Substitutions in a 75-residue minibinder against a PIN domain-containing protein

The surface this binder covers is a patch of helix faces and connecting loops, mostly greasy but with charged and polar side chains among the leucines. It belongs to a PIN domain-containing protein from Micrococcales, and the sequence used here may be one domain of it.

Target sequence: MILLDTHVALWLLHDPGRIGPSARRALESAATVYFSPISLVETSVKRMIGRIDVPDDLDRIFVEQGLVALPLTPEHAVGVERFTSLARHDPFDRVLLAQAAVERCQLATADRRLLDLDLDWVIDARS

Starting binder sequence: MSWLERKVLEKKEEVKENQKKIPPEAYPVREEQLKYIDKTLEEVKFVKKQDRPLFQMKFMDQLQRFEKEIEKFMQ

In silico complex, binder last:
Amino acid sequence: MILLDTHVALWLLHDPGRIGPSARRALESAATVYFSPISLVETSVKRMIGRIDVPDDLDRIFVEQGLVALPLTPEHAVGVERFTSLARHDPFDRVLLAQAAVERCQLATADRRLLDLDLDWVIDARS
Amino acid sequence: MSWLERKVLEKKEEVKENQKKIPPEAYPVREEQLKYIDKTLEEVKFVKKQDRPLFQMKFMDQLQRFEKEIEKFMQ
Repeated sequence: MILLDTHVALWLLHDPGRIGPSARRALESAATVYFSPISLVETSVKRMIGRIDVPDDLDRIFVEQGLVALPLTPEHAVGVERFTSLARHDPFDRVLLAQAAVERCQLATADRRLLDLDLDWVIDARS
Repeated sequence: MSWLERKVLEKKEEVKENQKKIPPEAYPVREEQLKYIDKTLEEVKFVKKQDRPLFQMKFMDQLQRFEKEIEKFMQ
């Protein structure tokens, strides 16, 4: 099981060439590839302020492309406190990391701060 | 029509729009690329939902290979 961070989920739709060969093998081997509702919040907020150009039906597109929504639970939400070194990091990425930790799935990301935690279940989407 | 099928169609139109921007020496490669896209349009109709991300990645990889071959003529 693998959860995609927001950028990786968008790359899969619009720029899959950015996903490296090791990450592709992980996606191919995964029984389920997840996206999070928190990524929909992130893209919606950024679209409203003009920082990103994404479809307004992104949720339907993710599901149609075979991604499964990983519901956000209260345990996921408070789980952000598990990673004290990320206290000032982007809250969207913090929630994604917490979801993957609680659900015991891999997280695919290109975010250096998350990768530098040296967690073996956090994989580099570019490699 | 699925979102993935629409993406393949969009790429076909993009390739056709760019035909006149490549030298005539590259036309056979472009013709092969268009035949590949047409074959892909037929195949995409039968791709299971869970296989769609991998299908799209393979498609885009092959298109990039065609573009690299065409670039050899662009100098």

On the target, the helical part of the patch includes Leu12, Leu13, His14, Pro16, Arg24, Leu27, Glu28, Ile61, Val63, Glu64 and Gln65. Val33 comes from a strand, and Ile19, Pro55, Gly66 and Leu67 from loops. Structures and binding effects alike are computed, by modelling each interface and scoring the model; nothing here is measured. The starting binder is the first current lead, and its modelled placement on the target is too uncertain for its contacts to be read.

1. The first candidate carries the substitution L4A, in the binder's first helix. What Leu4 touches in the current lead cannot be said. The substitution is predicted to weaken binding, and the starting binder remains the lead. Ala4 has no reliable contacts either. Alanine is smaller and less greasy, which may cost some packing, but the model cannot confirm it.

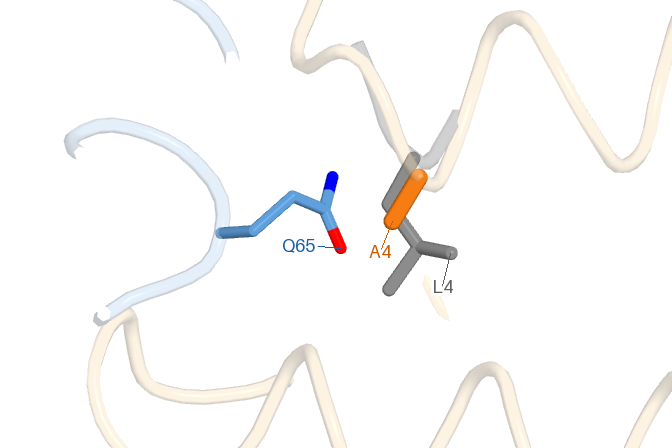
Close-up of L4A, with the old side chain in gray, the new one in orange and the target's Gln65 in blue. Throughout, dashed lines are the polar contacts of just the one model drawn; the discussion ignores those that don't recur across predictions.

2. This candidate carries M57E, in the binder's third helix. The contacts of Met57 are still unresolved. The substitution is predicted to be harmful, so the lead does not change. Glu57 is not placed reliably. A charged side chain replaces a greasy one, a plausible cost if this position faces the target's leucines.

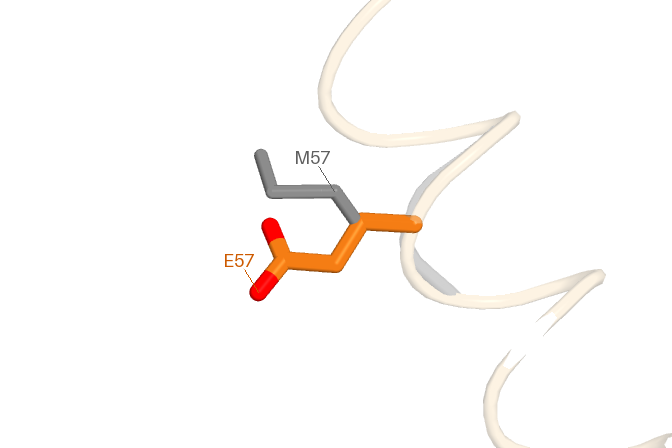
Close-up of M57E, with the old binder laid onto the new pose and no target residue close enough to be drawn.

3. R52Q comes next, also in the third helix, where the role of Arg52 is not yet visible. Binding is predicted to weaken, and the lead is kept. Gln52 has no dependable contacts. Glutamine is shorter and uncharged, so lost reach or lost charge could be responsible.

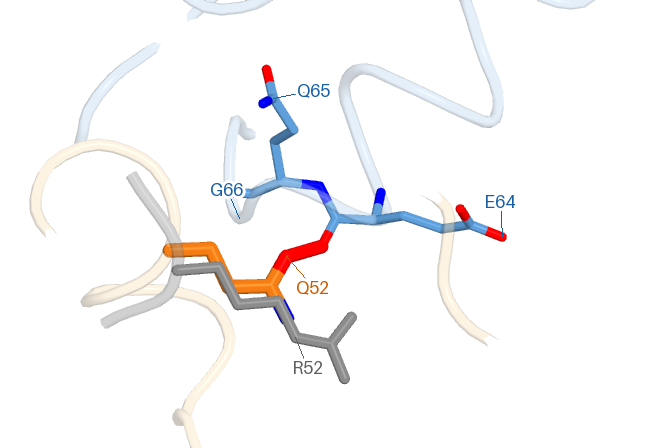
Close-up of R52Q, with the target's Glu64, Gln65 and Gly66 drawn.

4. M60K changes a residue further along the third helix; Met60, too, has no readable contacts. The substitution is predicted to be harmful and is not carried forward. Lys60 is no better resolved, so the contacts explain nothing. Putting a positive charge in place of a greasy side chain is one possible reason.

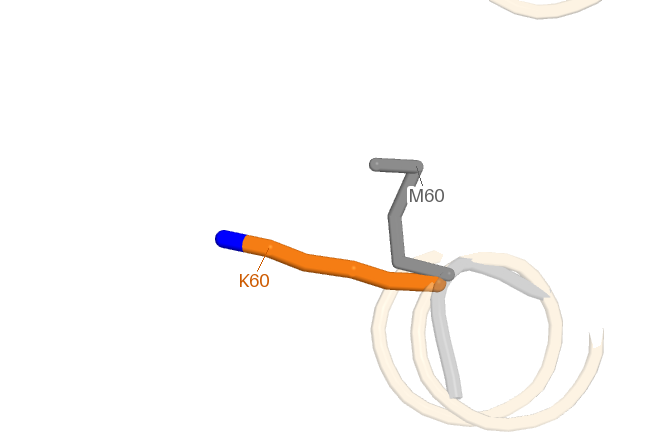
Close-up of M60K, with the old binder laid onto the new pose and no target residue close enough to be drawn.

5. Two substitutions arrive together: S2T, in the loop before the first helix, and M60Y. Neither old residue has a contact that can be trusted. The pair is predicted to strengthen binding and becomes the current lead. Thr2 just reaches the target's Glu64, while Tyr60 lies against Pro16. An aromatic ring often stacks well on proline, which may help, but the pair does not show which substitution matters.

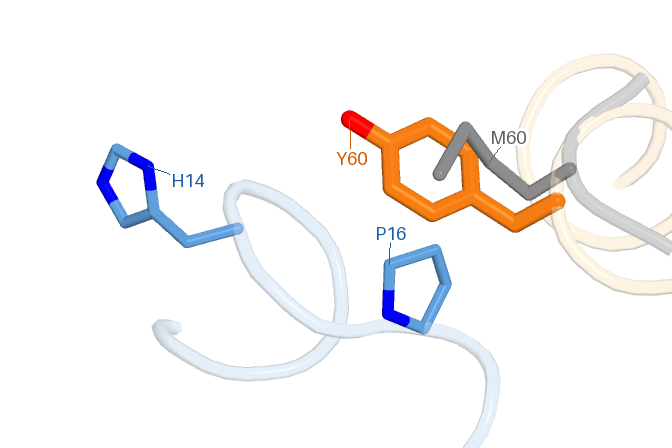
Close-up of M60Y, with the target's His14 and Pro16 drawn.

6. P53H alters the third helix of the new lead, where Pro53 rests on the target's Leu12 and Gln65. The substitution is predicted to strengthen binding by a large margin, and it is carried forward. His53 packs against Leu12 and Leu67, its side chain hydrogen-bonds to the backbone of Gln65, and the two backbones also bond to each other. Met57 loses its contact with Ile19. Proline's side chain has no hydrogen-bonding group, whereas histidine adds one to a ring, a likely source of the gain.

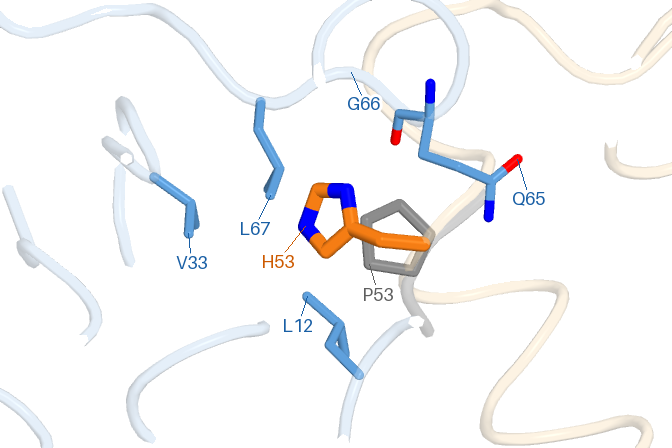
Close-up of P53H, with the target's Leu12, Val33, Gln65, Gly66 and Leu67 drawn.

7. K49R sits near the start of the third helix. Lys49 packs against Val63 and Glu64, and its backbone bonds to that of Gly66. The substitution is predicted to be harmless, with no clear gain, so the lead stays. Arg49 keeps Glu64 and the backbone bond but gives up Val63. Both side chains are long and positively charged, which probably explains the small difference.

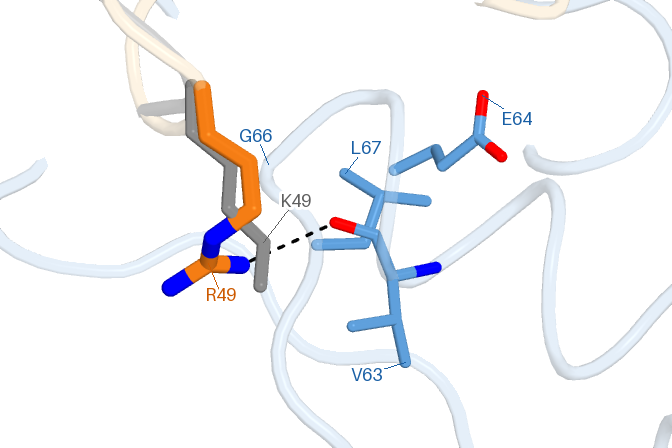
Close-up of K49R, with the target's Val63, Glu64, Gly66 and Leu67 drawn.

8. Q56M replaces a polar residue of the third helix. In the lead, the Gln56 side chain hydrogen-bonds to the backbone of Leu13 and to Gln65, and also packs on Leu13. The change is predicted to weaken binding, and Gln56 is retained. Met56 makes only slight contact with Leu12, Leu13, Pro16 and Gln65. Methionine cannot replace the amide's hydrogen bonds, which is the likely reason.

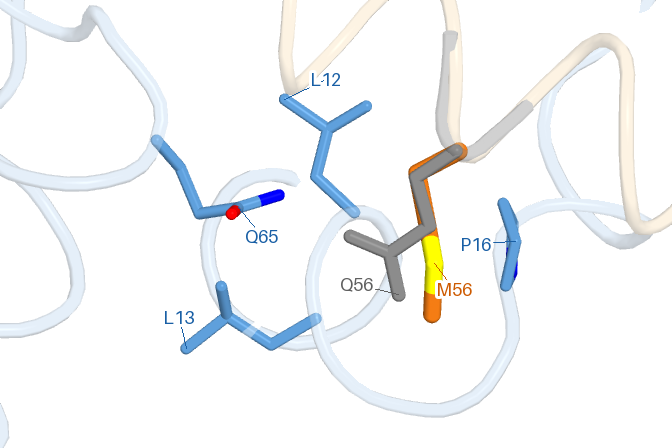
Close-up of Q56M, with the target's Leu12, Leu13, Pro16 and Gln65 drawn.

9. R52A and Y60Q are made together. Arg52 now shows its role: its side chain hydrogen-bonds to the backbone of Glu64 and packs on Gln65, while Tyr60 covers Pro16. The double substitution is predicted to be very harmful, and the lead stands. Neither Ala52 nor Gln60 has a trustworthy contact. Alanine cannot make arginine's hydrogen bond and glutamine has no ring, but the two losses cannot be separated.

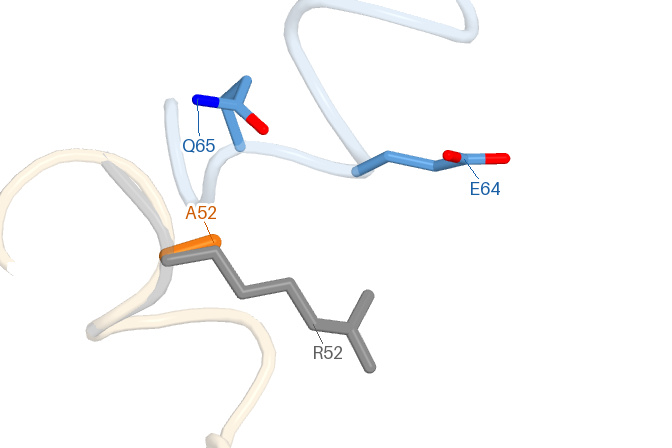
Close-up of R52A, with the target's Glu64 and Gln65 drawn.

10. D61E lengthens an acidic side chain in the third helix. Asp61 forms a salt bridge with the target's Arg24. The substitution is predicted to be harmless, neither better nor worse to any clear degree, and Asp61 stays. Glu61 makes the same salt bridge, and the binder's Trp3 gains packing on His14 and Pro55. The conserved negative charge is the probable reason for so little change.

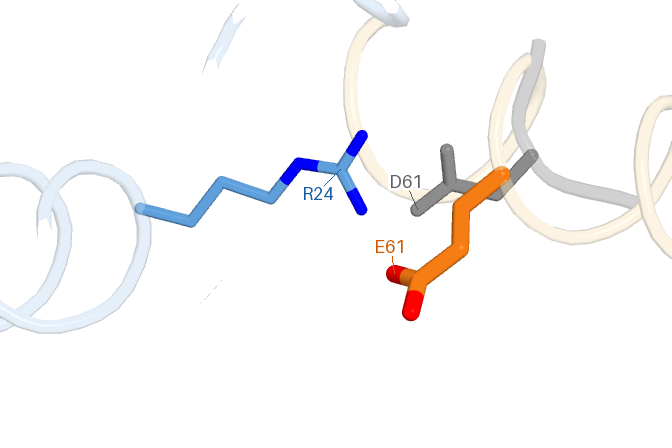
Close-up of D61E, with the target's Arg24 drawn.

11. L54N and D61W form another pair in the third helix. Leu54 packs on Leu27 and Glu28; Asp61 holds its salt bridge with Arg24. Together they are predicted to weaken binding, and neither is kept. Asn54 keeps only Glu28, and Trp61 packs on Arg24 without a salt bridge. Nearby, His53 gains Val33 and Met57 gains Ile19. Lost greasy contact and lost charge could each contribute; the pair does not say how much.

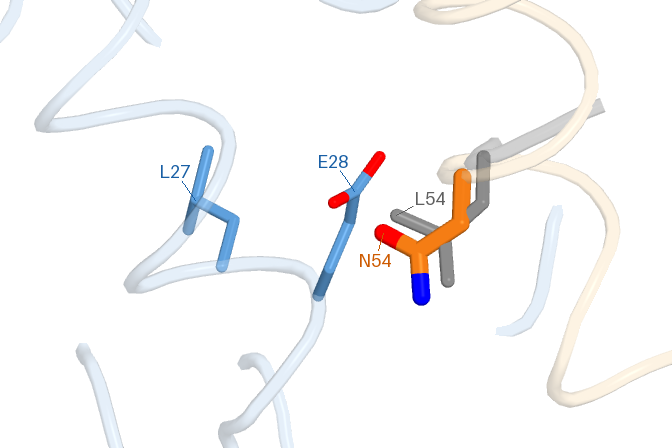
Close-up of L54N, with the target's Leu27 and Glu28 drawn.

12. H53Q and Y60F are combined. His53 brings its contacts with Leu12 and Leu67 and its bonds to Gln65; Tyr60 brings its contact with Pro16. The pair is predicted to weaken binding severely, so the lead is unchanged. Neither Gln53 nor Phe60 is reliably placed, and the contacts therefore give no reason. Glutamine lacks a ring and phenylalanine lacks a hydroxyl, but blame cannot be assigned.

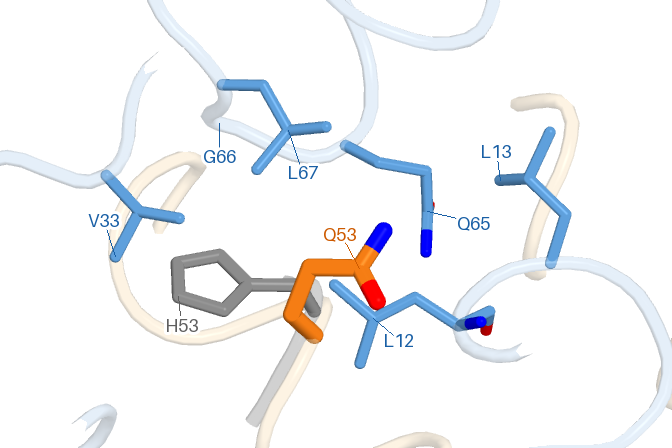
Close-up of H53Q, with the target's Leu12, Leu13, Val33, Gln65, Gly66 and Leu67 drawn.

13. Y60L tests the same position alone, with Tyr60 again starting from its place against Pro16. The substitution is predicted to be harmful, and tyrosine stays. Leu60 still packs on Pro16, so the listed contacts do not explain the loss. Leucine has neither the ring nor the hydroxyl of tyrosine, and one or both may matter.

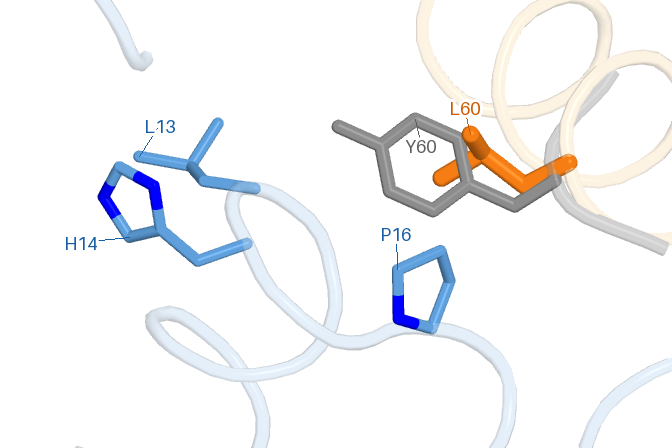
Close-up of Y60L, with the target's Leu13, His14 and Pro16 drawn.

14. D61W is now made on its own, again replacing the partner of Arg24. It is predicted to weaken binding greatly, and the lead keeps Asp61. No contact of Trp61 can be trusted. Tryptophan is bulky and uncharged, so it cannot form the salt bridge, a reasonable explanation for the loss.

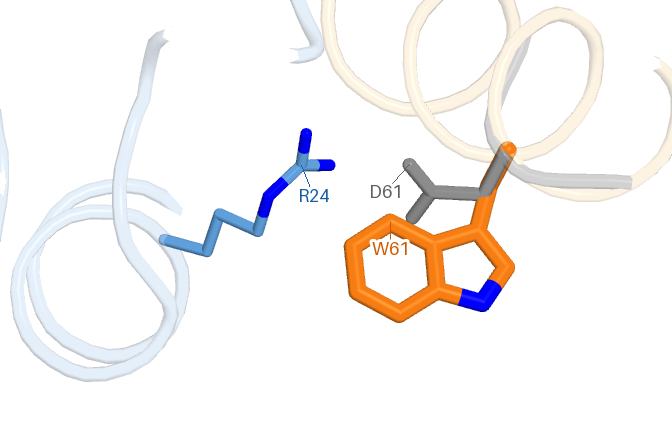
Close-up of D61W, with the variant laid onto the earlier design's pose and the target's Arg24 drawn.

15. H53Y exchanges one ring for another at the position that touches Leu12, Leu67 and Gln65. It is predicted to be harmless, roughly level with the lead, which is kept. Tyr53 packs on Leu12, Val33, Gly66 and Leu67 and preserves the backbone bond to Gln65, but its side chain does not make histidine's bond there. Leu54 loses Leu27. Wider packing may offset the lost bond.

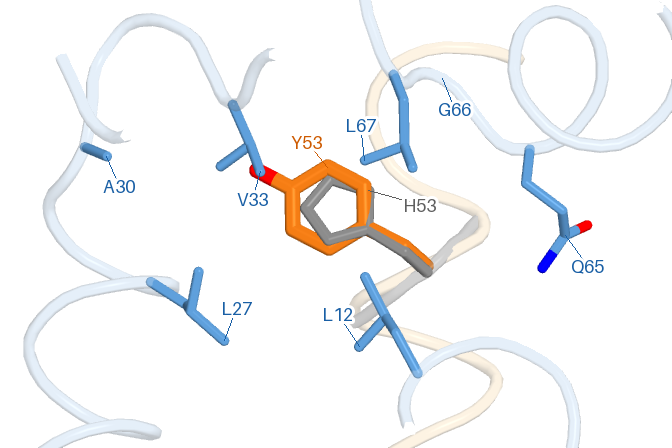
Close-up of H53Y, with the target's Leu12, Leu27, Ala30, Val33, Gln65, Gly66 and Leu67 drawn.

16. K49Q returns to the residue that packs on Val63 and Glu64 and shares a backbone bond with Gly66. The substitution is predicted to strengthen binding, and it enters the lead. The Gln49 side chain hydrogen-bonds to the backbone of Val63, still packs on Glu64, and the Gly66 bond survives. Elsewhere, Thr2 packs on Glu64, and Trp3 gains a side-chain bond to the backbone of Leu13 and packing on His14. The new polar contacts are the likeliest source of the gain.

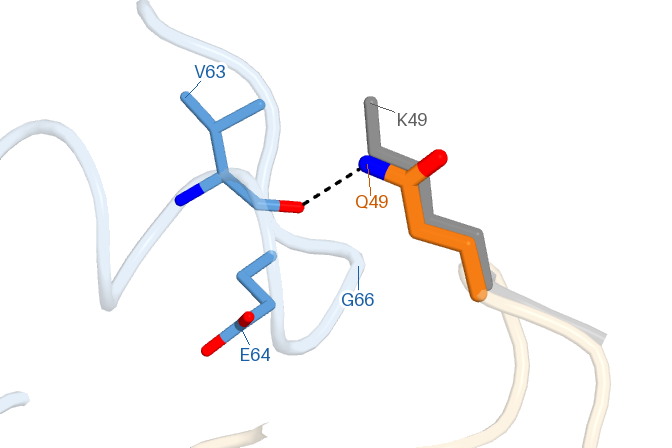
Close-up of K49Q, with the target's Val63, Glu64 and Gly66 drawn.

The best design overall is this last lead, carrying S2T, K49Q, P53H and M60Y. It is predicted to bind far more strongly than the starting binder, through a confidently modelled interface.

Final binder sequence: MTWLERKVLEKKEEVKENQKKIPPEAYPVREEQLKYIDKTLEEVKFVKQQDRHLFQMKFYDQLQRFEKEIEKFMQ

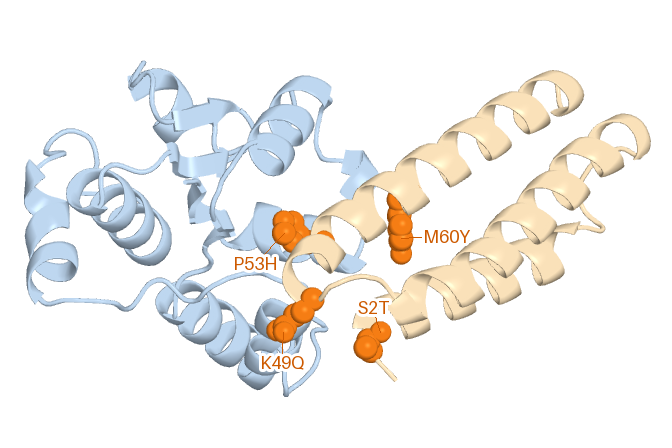
The whole final complex, with the target in pale blue, the binder in pale orange and the side chains that differ from the start as orange spheres.

What this target wants from a binder, as far as the predictions favor anything, is a third helix that combines polar reach with greasy cover. Position 49 favors glutamine, which reaches the backbone of Val63; lysine and arginine rank lower. Position 52 favors arginine for the backbone of Glu64: glutamine ranks worse, and alanine fails only in a pair. Position 53 favors a ring, histidine or tyrosine, over proline; glutamine is untested alone. Position 56 needs a side chain that can hydrogen-bond to Leu13 and Gln65, which methionine cannot.

Greasy side chains suit positions 54 and 57, near Leu27, though the evidence against asparagine at 54 comes from a pair. Position 60 favors tyrosine beside Pro16 over leucine, while phenylalanine and glutamine remain unresolved. Position 61 needs an acid facing Arg24, and either length serves; tryptophan is best avoided. In the first helix, Trp3 spans Leu13, His14, Pro55, Ile61 and Gln65 but is never varied, and Leu4 is favored over alanine for reasons the contacts leave open.